The starting design is a 91-residue helical minibinder that lays its third and fourth helices across the strands of its target, the CRISPR-associated endoribonuclease Cas2 from Thermotogales.

Target sequence: MYVIMVYDVNVKRVNKVLKISRKYLNWTIRSVLEGFLTKESYESLKRELLKVIDEKEDSVYFYLIDTDRQPHKIVLGEVRTDFKFIG

Starting binder: MERYLEEQSRAFLEALEASGEEELRRLGEYFRRRPRVGRAGFFALYVAEERGDHEFERIFKRALREESPELLRMFERAAERYREAYRRLHQ

In silico complex, binder last:
Amino acid sequence: MYVIMVYDVNVKRVNKVLKISRKYLNWTIRSVLEGFLTKESYESLKRELLKVIDEKEDSVYFYLIDTDRQPHKIVLGEVRTDFKFIG
Amino acid sequence: MERYLEEQSRAFLEALEASGEEELRRLGEYFRRRPRVGRAGFFALYVAEERGDHEFERIFKRALREESPELLRMFERAAERYREAYRRLHQ
């Protein structure tokens, strides 16, 4: 399964998040990583990240890419939207 | 499946390098030197079209702008051409 990971985390946790993620994925540019993972490795990566991030202010996005289906999006932590008063 | 996605990413790079537009050729040269970045760029566009979700593309563009505003402009032109080709293939 091909995985793209993008993160937006507090600067005090950024280095730790990147260090964990580089064990599983290839760092590309800034906060973007990519690579091929088994389901087991992907779940292990999620468990490690959940121990480090602050789910109230950090965001980690995964795009799981398979040629047979639309890319599947998974979010760890806060979904960042600017909807404050929507009627 | 892994081979198919790699073939599509490679075709994207080759199309940039063969383009008649200088900006696209220069982007292709950059991605040739940074192939993982080029692959991420391809998939930012692929995800955008397959899901109708531009969030990854937006984040990738931000990363390019931080490297060079010229890279962002070149990528935005490539995105226009990718979308045109994508629509033709799905008609």

The binder's F43, F56 and I59 cover a hydrophobic patch around the target's I4 and V6. Salt bridges to the target's R30, E34 and K73 surround it, and the binder's N-terminus rests by the target's F36 and T67. All structures and binding effects here come from computation, not measurement. Every mutation is in the binder, and the parent is the best design so far.

## E50I, I59M and E67Y

E50 contacts the target's Q70 and P71, I59 touches V6, and E67 lies against I29 while pairing with R30. Would you expect these mutations to loosen the binder's hold?

Yes, the predicted hold loosens, and the mutant has no reliable pose. Losing the salt bridge may contribute, but the three effects cannot be separated.

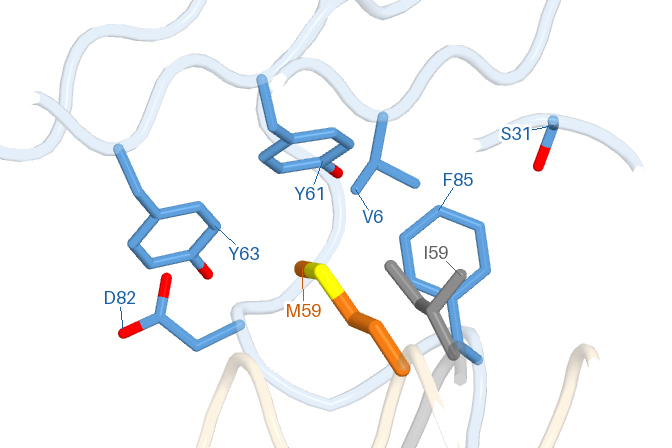
I59M near target V6, Y61 and Y63, with the old side chain gray, the new one orange and target residues blue. In every panel, a dashed line is a polar contact in that particular model; a bond that most other predictions lack is treated as absent in the text.

## D53S, L64R and E66K

D53 and E66 form salt bridges with the target's K73 and R30, respectively, and L64 grazes I29. Would this trio make binding worse or better?

Worse, by prediction, with no dependable placement. Removing acids and adding positive charge probably suits these basic target residues poorly.

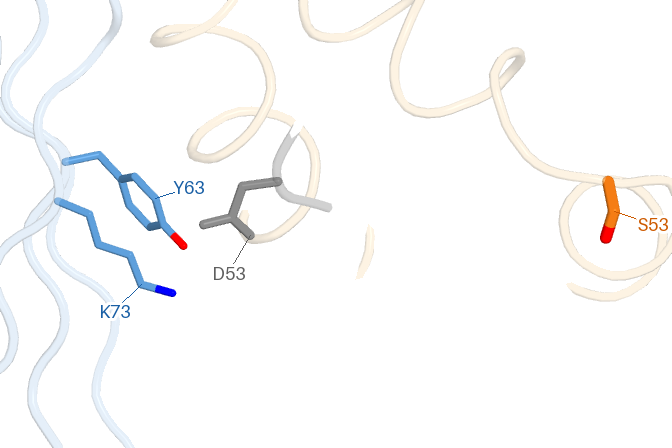
D53S beside target Y63 and K73, with the mutant overlaid on the parent's pose.

## E2G

E2, in the N-terminal loop, leans on the target's F36. Is binding up, down or flat after E2G?

About flat in the model, so the parent stays. Glycine only brushes the target's T67 and the pose shifts, bringing binder D53 to target Y63 and binder R58 to target D8 without clear benefit.

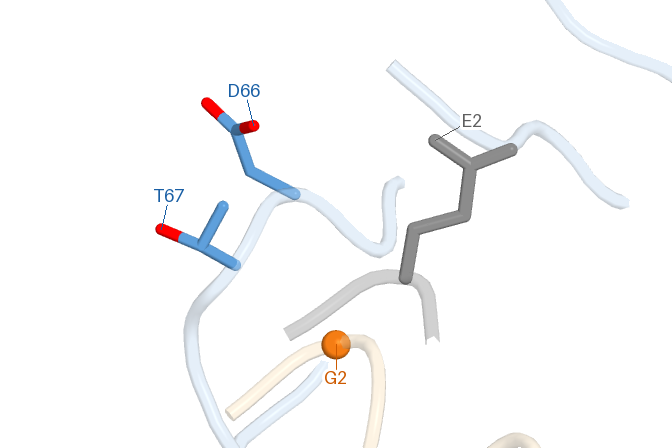
E2G near target D66 and T67, with the parent overlaid on the new pose.

## V37F, R51E and F56Y

V37 touches the target's T28 and I29, R51 hydrogen-bonds to the backbone of P71, and F56 nestles among I4, V6, V32 and Y63. What verdict describes the predicted effect on binding?

Decline. No convincing pose emerges. Crowding, charge reversal or a hydroxyl in the hydrophobic patch could each be responsible.

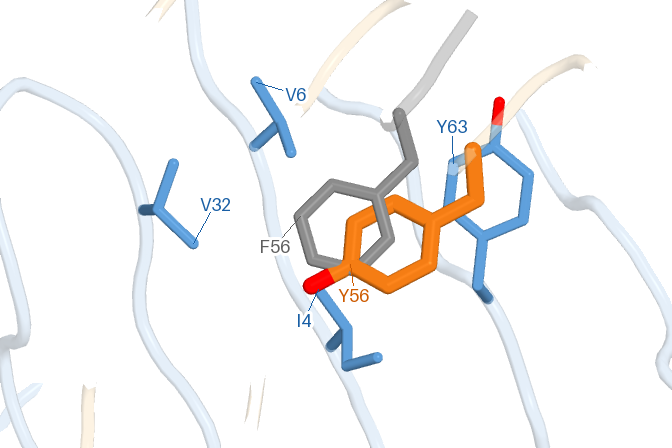
F56Y among target I4, V6, V32 and Y63.

## F43I, F56W and I59S

F43 covers the target's Y2, I4 and I65, while F56 and I59 meet over its V6. Should these mutations loosen the hold?

Yes, the computed hold weakens, and the binder's placement becomes uncertain. Reshaping so much of the hydrophobic face plausibly spoils its fit.

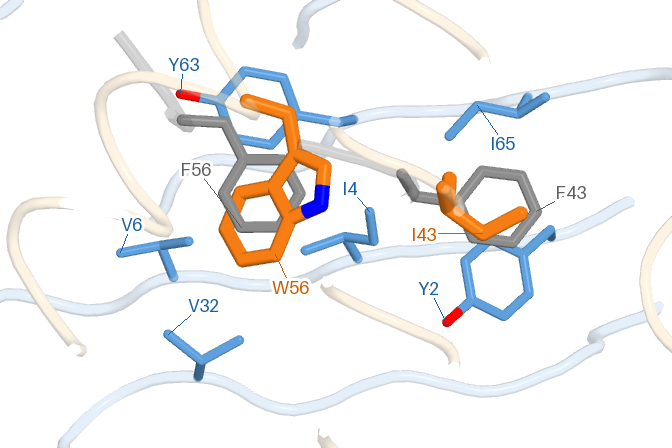
F56W and F43I with target Y2, I4, V6, V32, Y63 and I65.

## F43L

Here F43 alone changes, over the target's Y2, I4 and I65. Would leucine make binding worse or better?

Neither, as modelled, and the parent is kept. L43 retains Y2 and I4 but leaves I65, while the binder's Y4 and Y46 reach the target's R69. The aromatic ring appears dispensable.

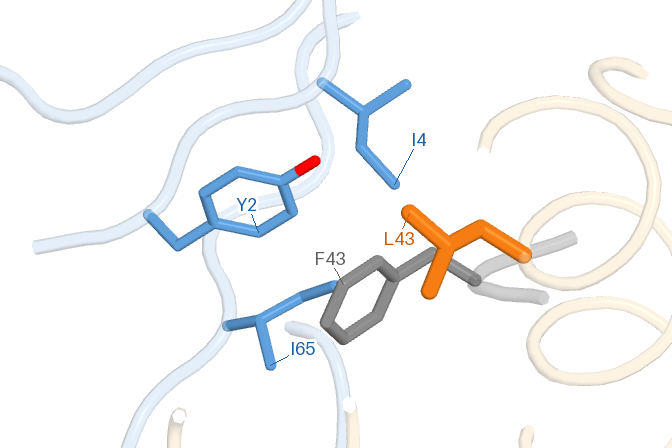
F43L against target Y2, I4 and I65.

## E2S

Serine replaces the E2 that rests on the target's F36. Does binding go up, down or stay flat?

Up, by a large predicted margin, and this mutant becomes the parent. S2 hydrogen-bonds to the target's D68. The binder's R34, R51 and D53 gain contacts with target T28, K73 and Y63, respectively, though F56 leaves V32. Since glycine brings no gain, leaving F36 seems insufficient; a small polar side chain may help seat the binder.

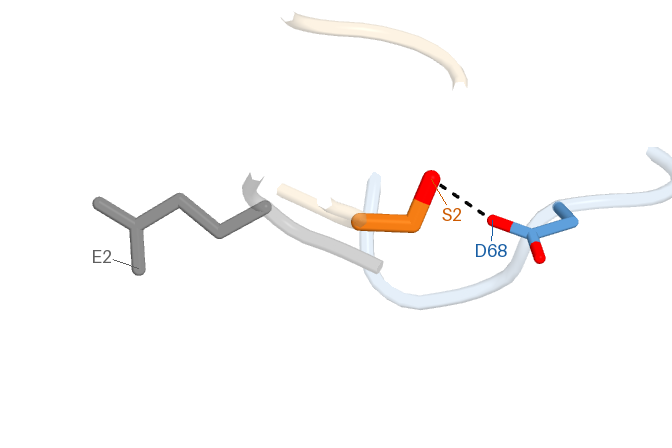
E2S beside target D68, with the parent overlaid on the new pose.

## E67Y

E67 lies against the target's I29 and pairs with R30. What is the expected effect of E67Y on binding?

Decline. Tyrosine finds no lasting partner, and binder R58 loses its bridge to target D8. Despite gains elsewhere, the result suggests that R30 favors an acid here.

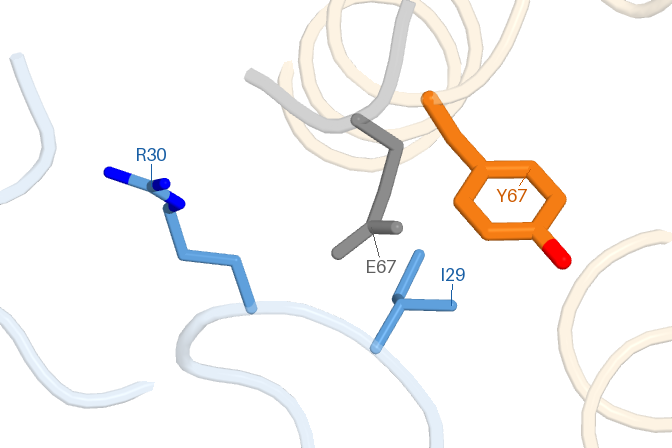
E67Y near target I29 and R30.

## S2R

S2 hydrogen-bonds to the target's D68. Would you expect arginine to loosen the hold?

Yes, the modelled hold loosens greatly. R2 settles on the target's F36, as glutamate does, while binder R36 and R51 lose their packing against target T28 and K73. A long side chain of either charge may seat the binder less well.

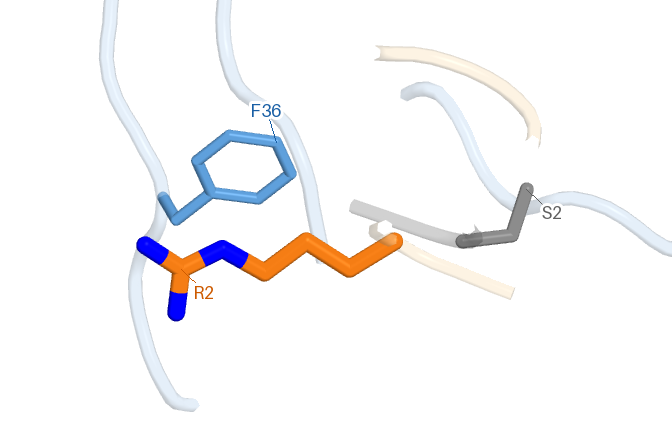
S2R beside target F36, with the parent overlaid on the new pose.

## L64F

L64 only skims the target's I29. Would the larger phenylalanine make binding worse or better?

Much worse, in the prediction. F64 does reach I29, but the binder's F60 loses that contact, and its R34 and R36 let go of target T28. The ring seems to displace useful packing.

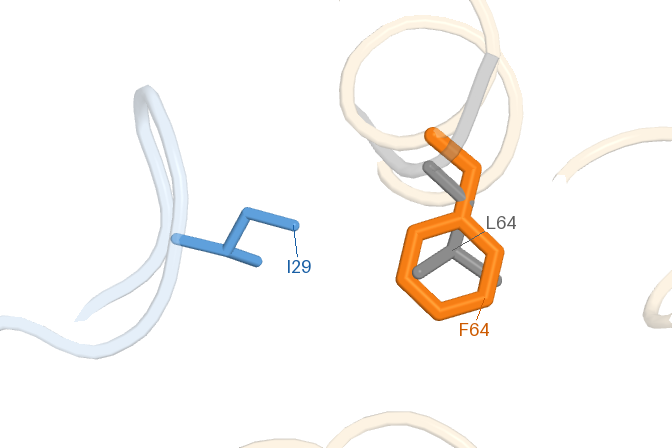
L64F next to target I29.

## F43I, R51K and R62N

F43 sits on the target's Y2, I4 and I65, R51 on P71 and K73, and R62 pairs with D8. Up, down or flat for binding?

Sharply down, as computed. I43 loses Y2, K51 keeps only the hydrogen bond to P71's backbone, and N62 has no stable contact. Any of these losses could matter.

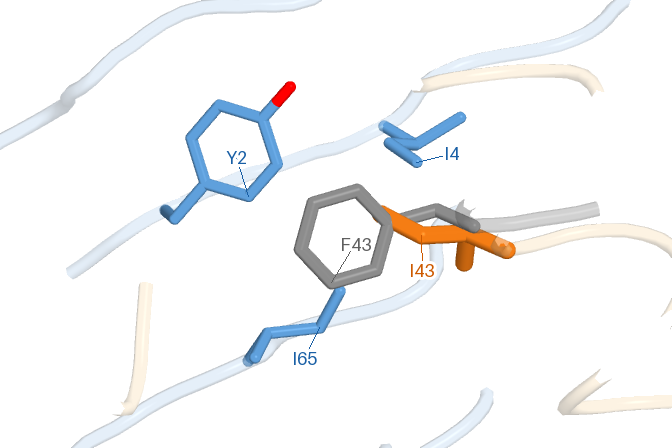
F43I with target Y2, I4 and I65.

## F43L, D53N and L64F

F43 covers the hydrophobic patch, D53 bonds with the target's Y63 and K73, and L64 grazes I29. Which word sums up the predicted change in binding?

Decline. It is a steep one, leaving no trustworthy pose. L64F is harmful alone and so is a likely contributor; neutralizing D53 may add to the damage.

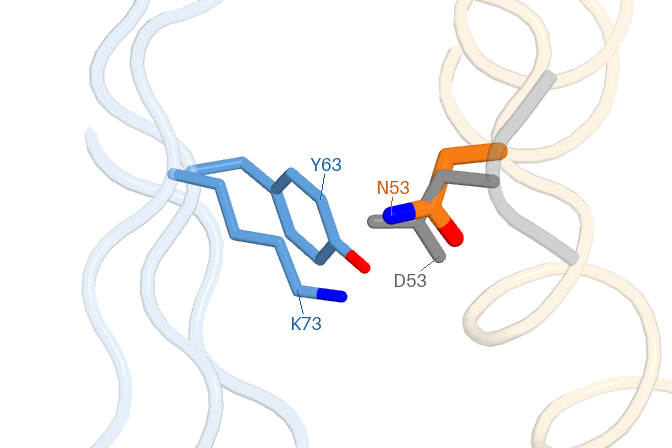
D53N beside target Y63 and K73, with the mutant overlaid on the parent's pose.

## A63Q

A63 sits against the target's I29 and R30. Would glutamine loosen the binder's grip?

Yes, the predicted grip is far weaker, with no well-defined pose. A spot that accommodates a methyl group probably lacks room for glutamine.

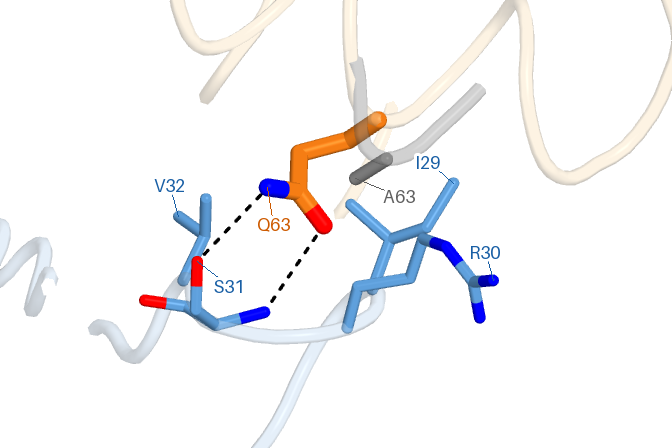
A63Q near target I29, R30, S31 and V32.

## A40V, F43L and E55I

A40 scarcely reaches the target's V32, F43 covers Y2, I4 and I65, and E55 rests on Y61. Would these mutations make a worse binder or a better one?

Better, by prediction, and all three pass into the new parent. V40 meets the target's T28 and E34, L43 keeps Y2, and I55 touches Y61 and F83. The binder's R58 and I59 also reach F83, while the salt bridges to target D8 disappear. Added hydrophobic packing may outweigh that loss, though no single mutation can claim the gain.

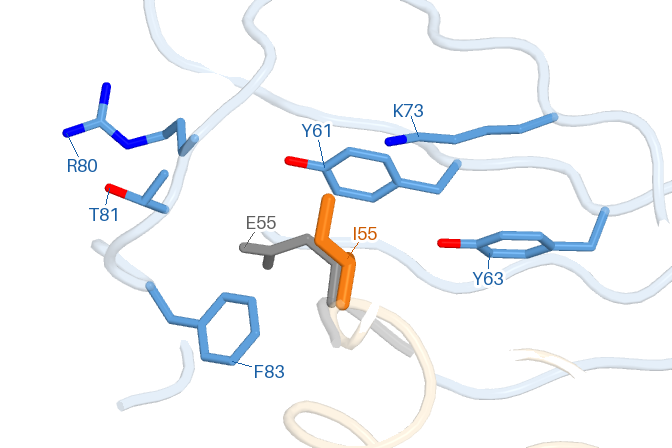
E55I among target Y61, Y63, K73 and F83.

## S2E

In this parent, S2 has no persistent target contact. Is binding up, down or flat when glutamate returns?

Far down, in the model. E2 again lies on the target's F36, while binder E50 loses its packing with target P71 and binder E67 its bridge to target R30. Serine's advantage thus seems to go beyond the D68 hydrogen bond, perhaps to how the whole binder sits.

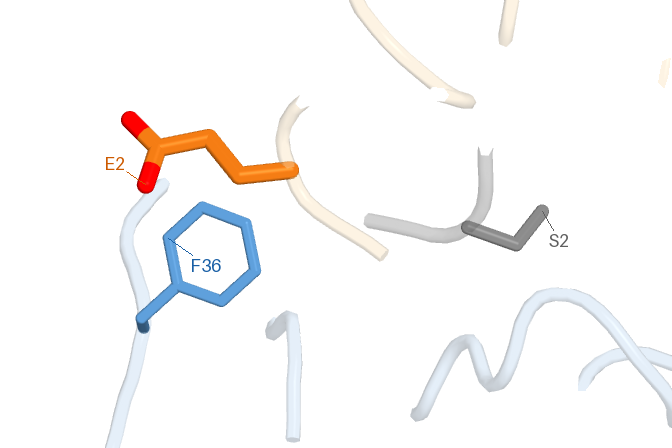
S2E beside target F36, with the parent overlaid on the new pose.

## Y4E, H54Y and L89A

Y4, H54 and L89, in the first, fourth and fifth helices, make no steady contact with Cas2. What verdict fits the computed effect on binding?

Improvement. All three are kept, although none of the new residues holds onto the target either. Binder L43 regains target I4 and binder R36 loses packing against target E34, but the contacts do not explain the gain.

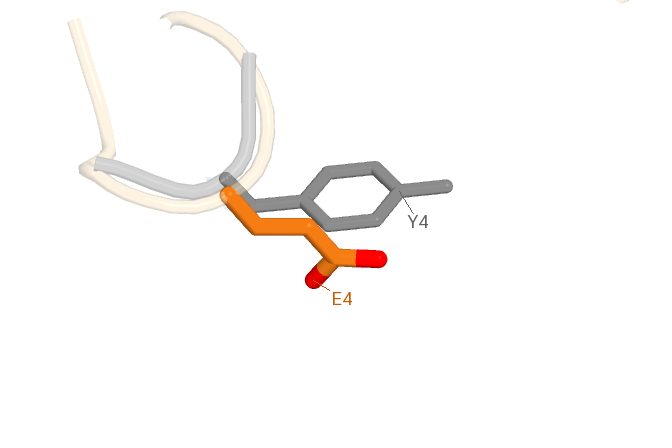
Y4E, with no target residue near enough to be drawn.

## What Cas2 asks of a binder

The best design carries E2S, Y4E, A40V, F43L, H54Y, E55I and L89A. It has a confidently modelled interface and is predicted to bind far better than the start.

Final binder: MSRELEEQSRAFLEALEASGEEELRRLGEYFRRRPRVGRVGFLALYVAEERGDYIFERIFKRALREESPELLRMFERAAERYREAYRRAHQ

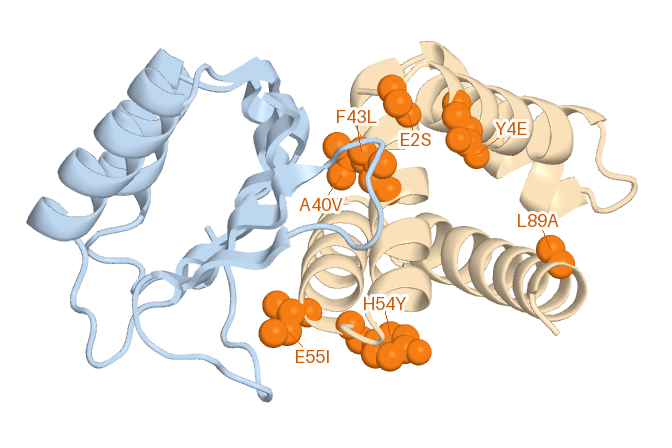
The final complex, with the target pale blue, the binder pale orange and side chains that differ from the start as orange spheres.

The predictions favor a hydrophobic center, with binder L43, F56 and I59 over the target's Y2, I4, V6 and Y63; phenylalanine also serves at 43. Branched nonpolar residues at 40 and 55, tested only in combination, extend that surface toward the target's T28 and Y61.

At the rim, the favored design keeps acids facing the target's bases, D53 toward K73 and E66 and E67 toward R30, along with binder R51 against target P71. Of these, only E67 is tested alone. At binder position 2, serine clearly surpasses glycine, glutamate and arginine.

The predictions disfavor long charged side chains at position 2, tyrosine in place of the acid at 67, and extra bulk at 63 or 64, where the target's I29 appears well served by the existing packing.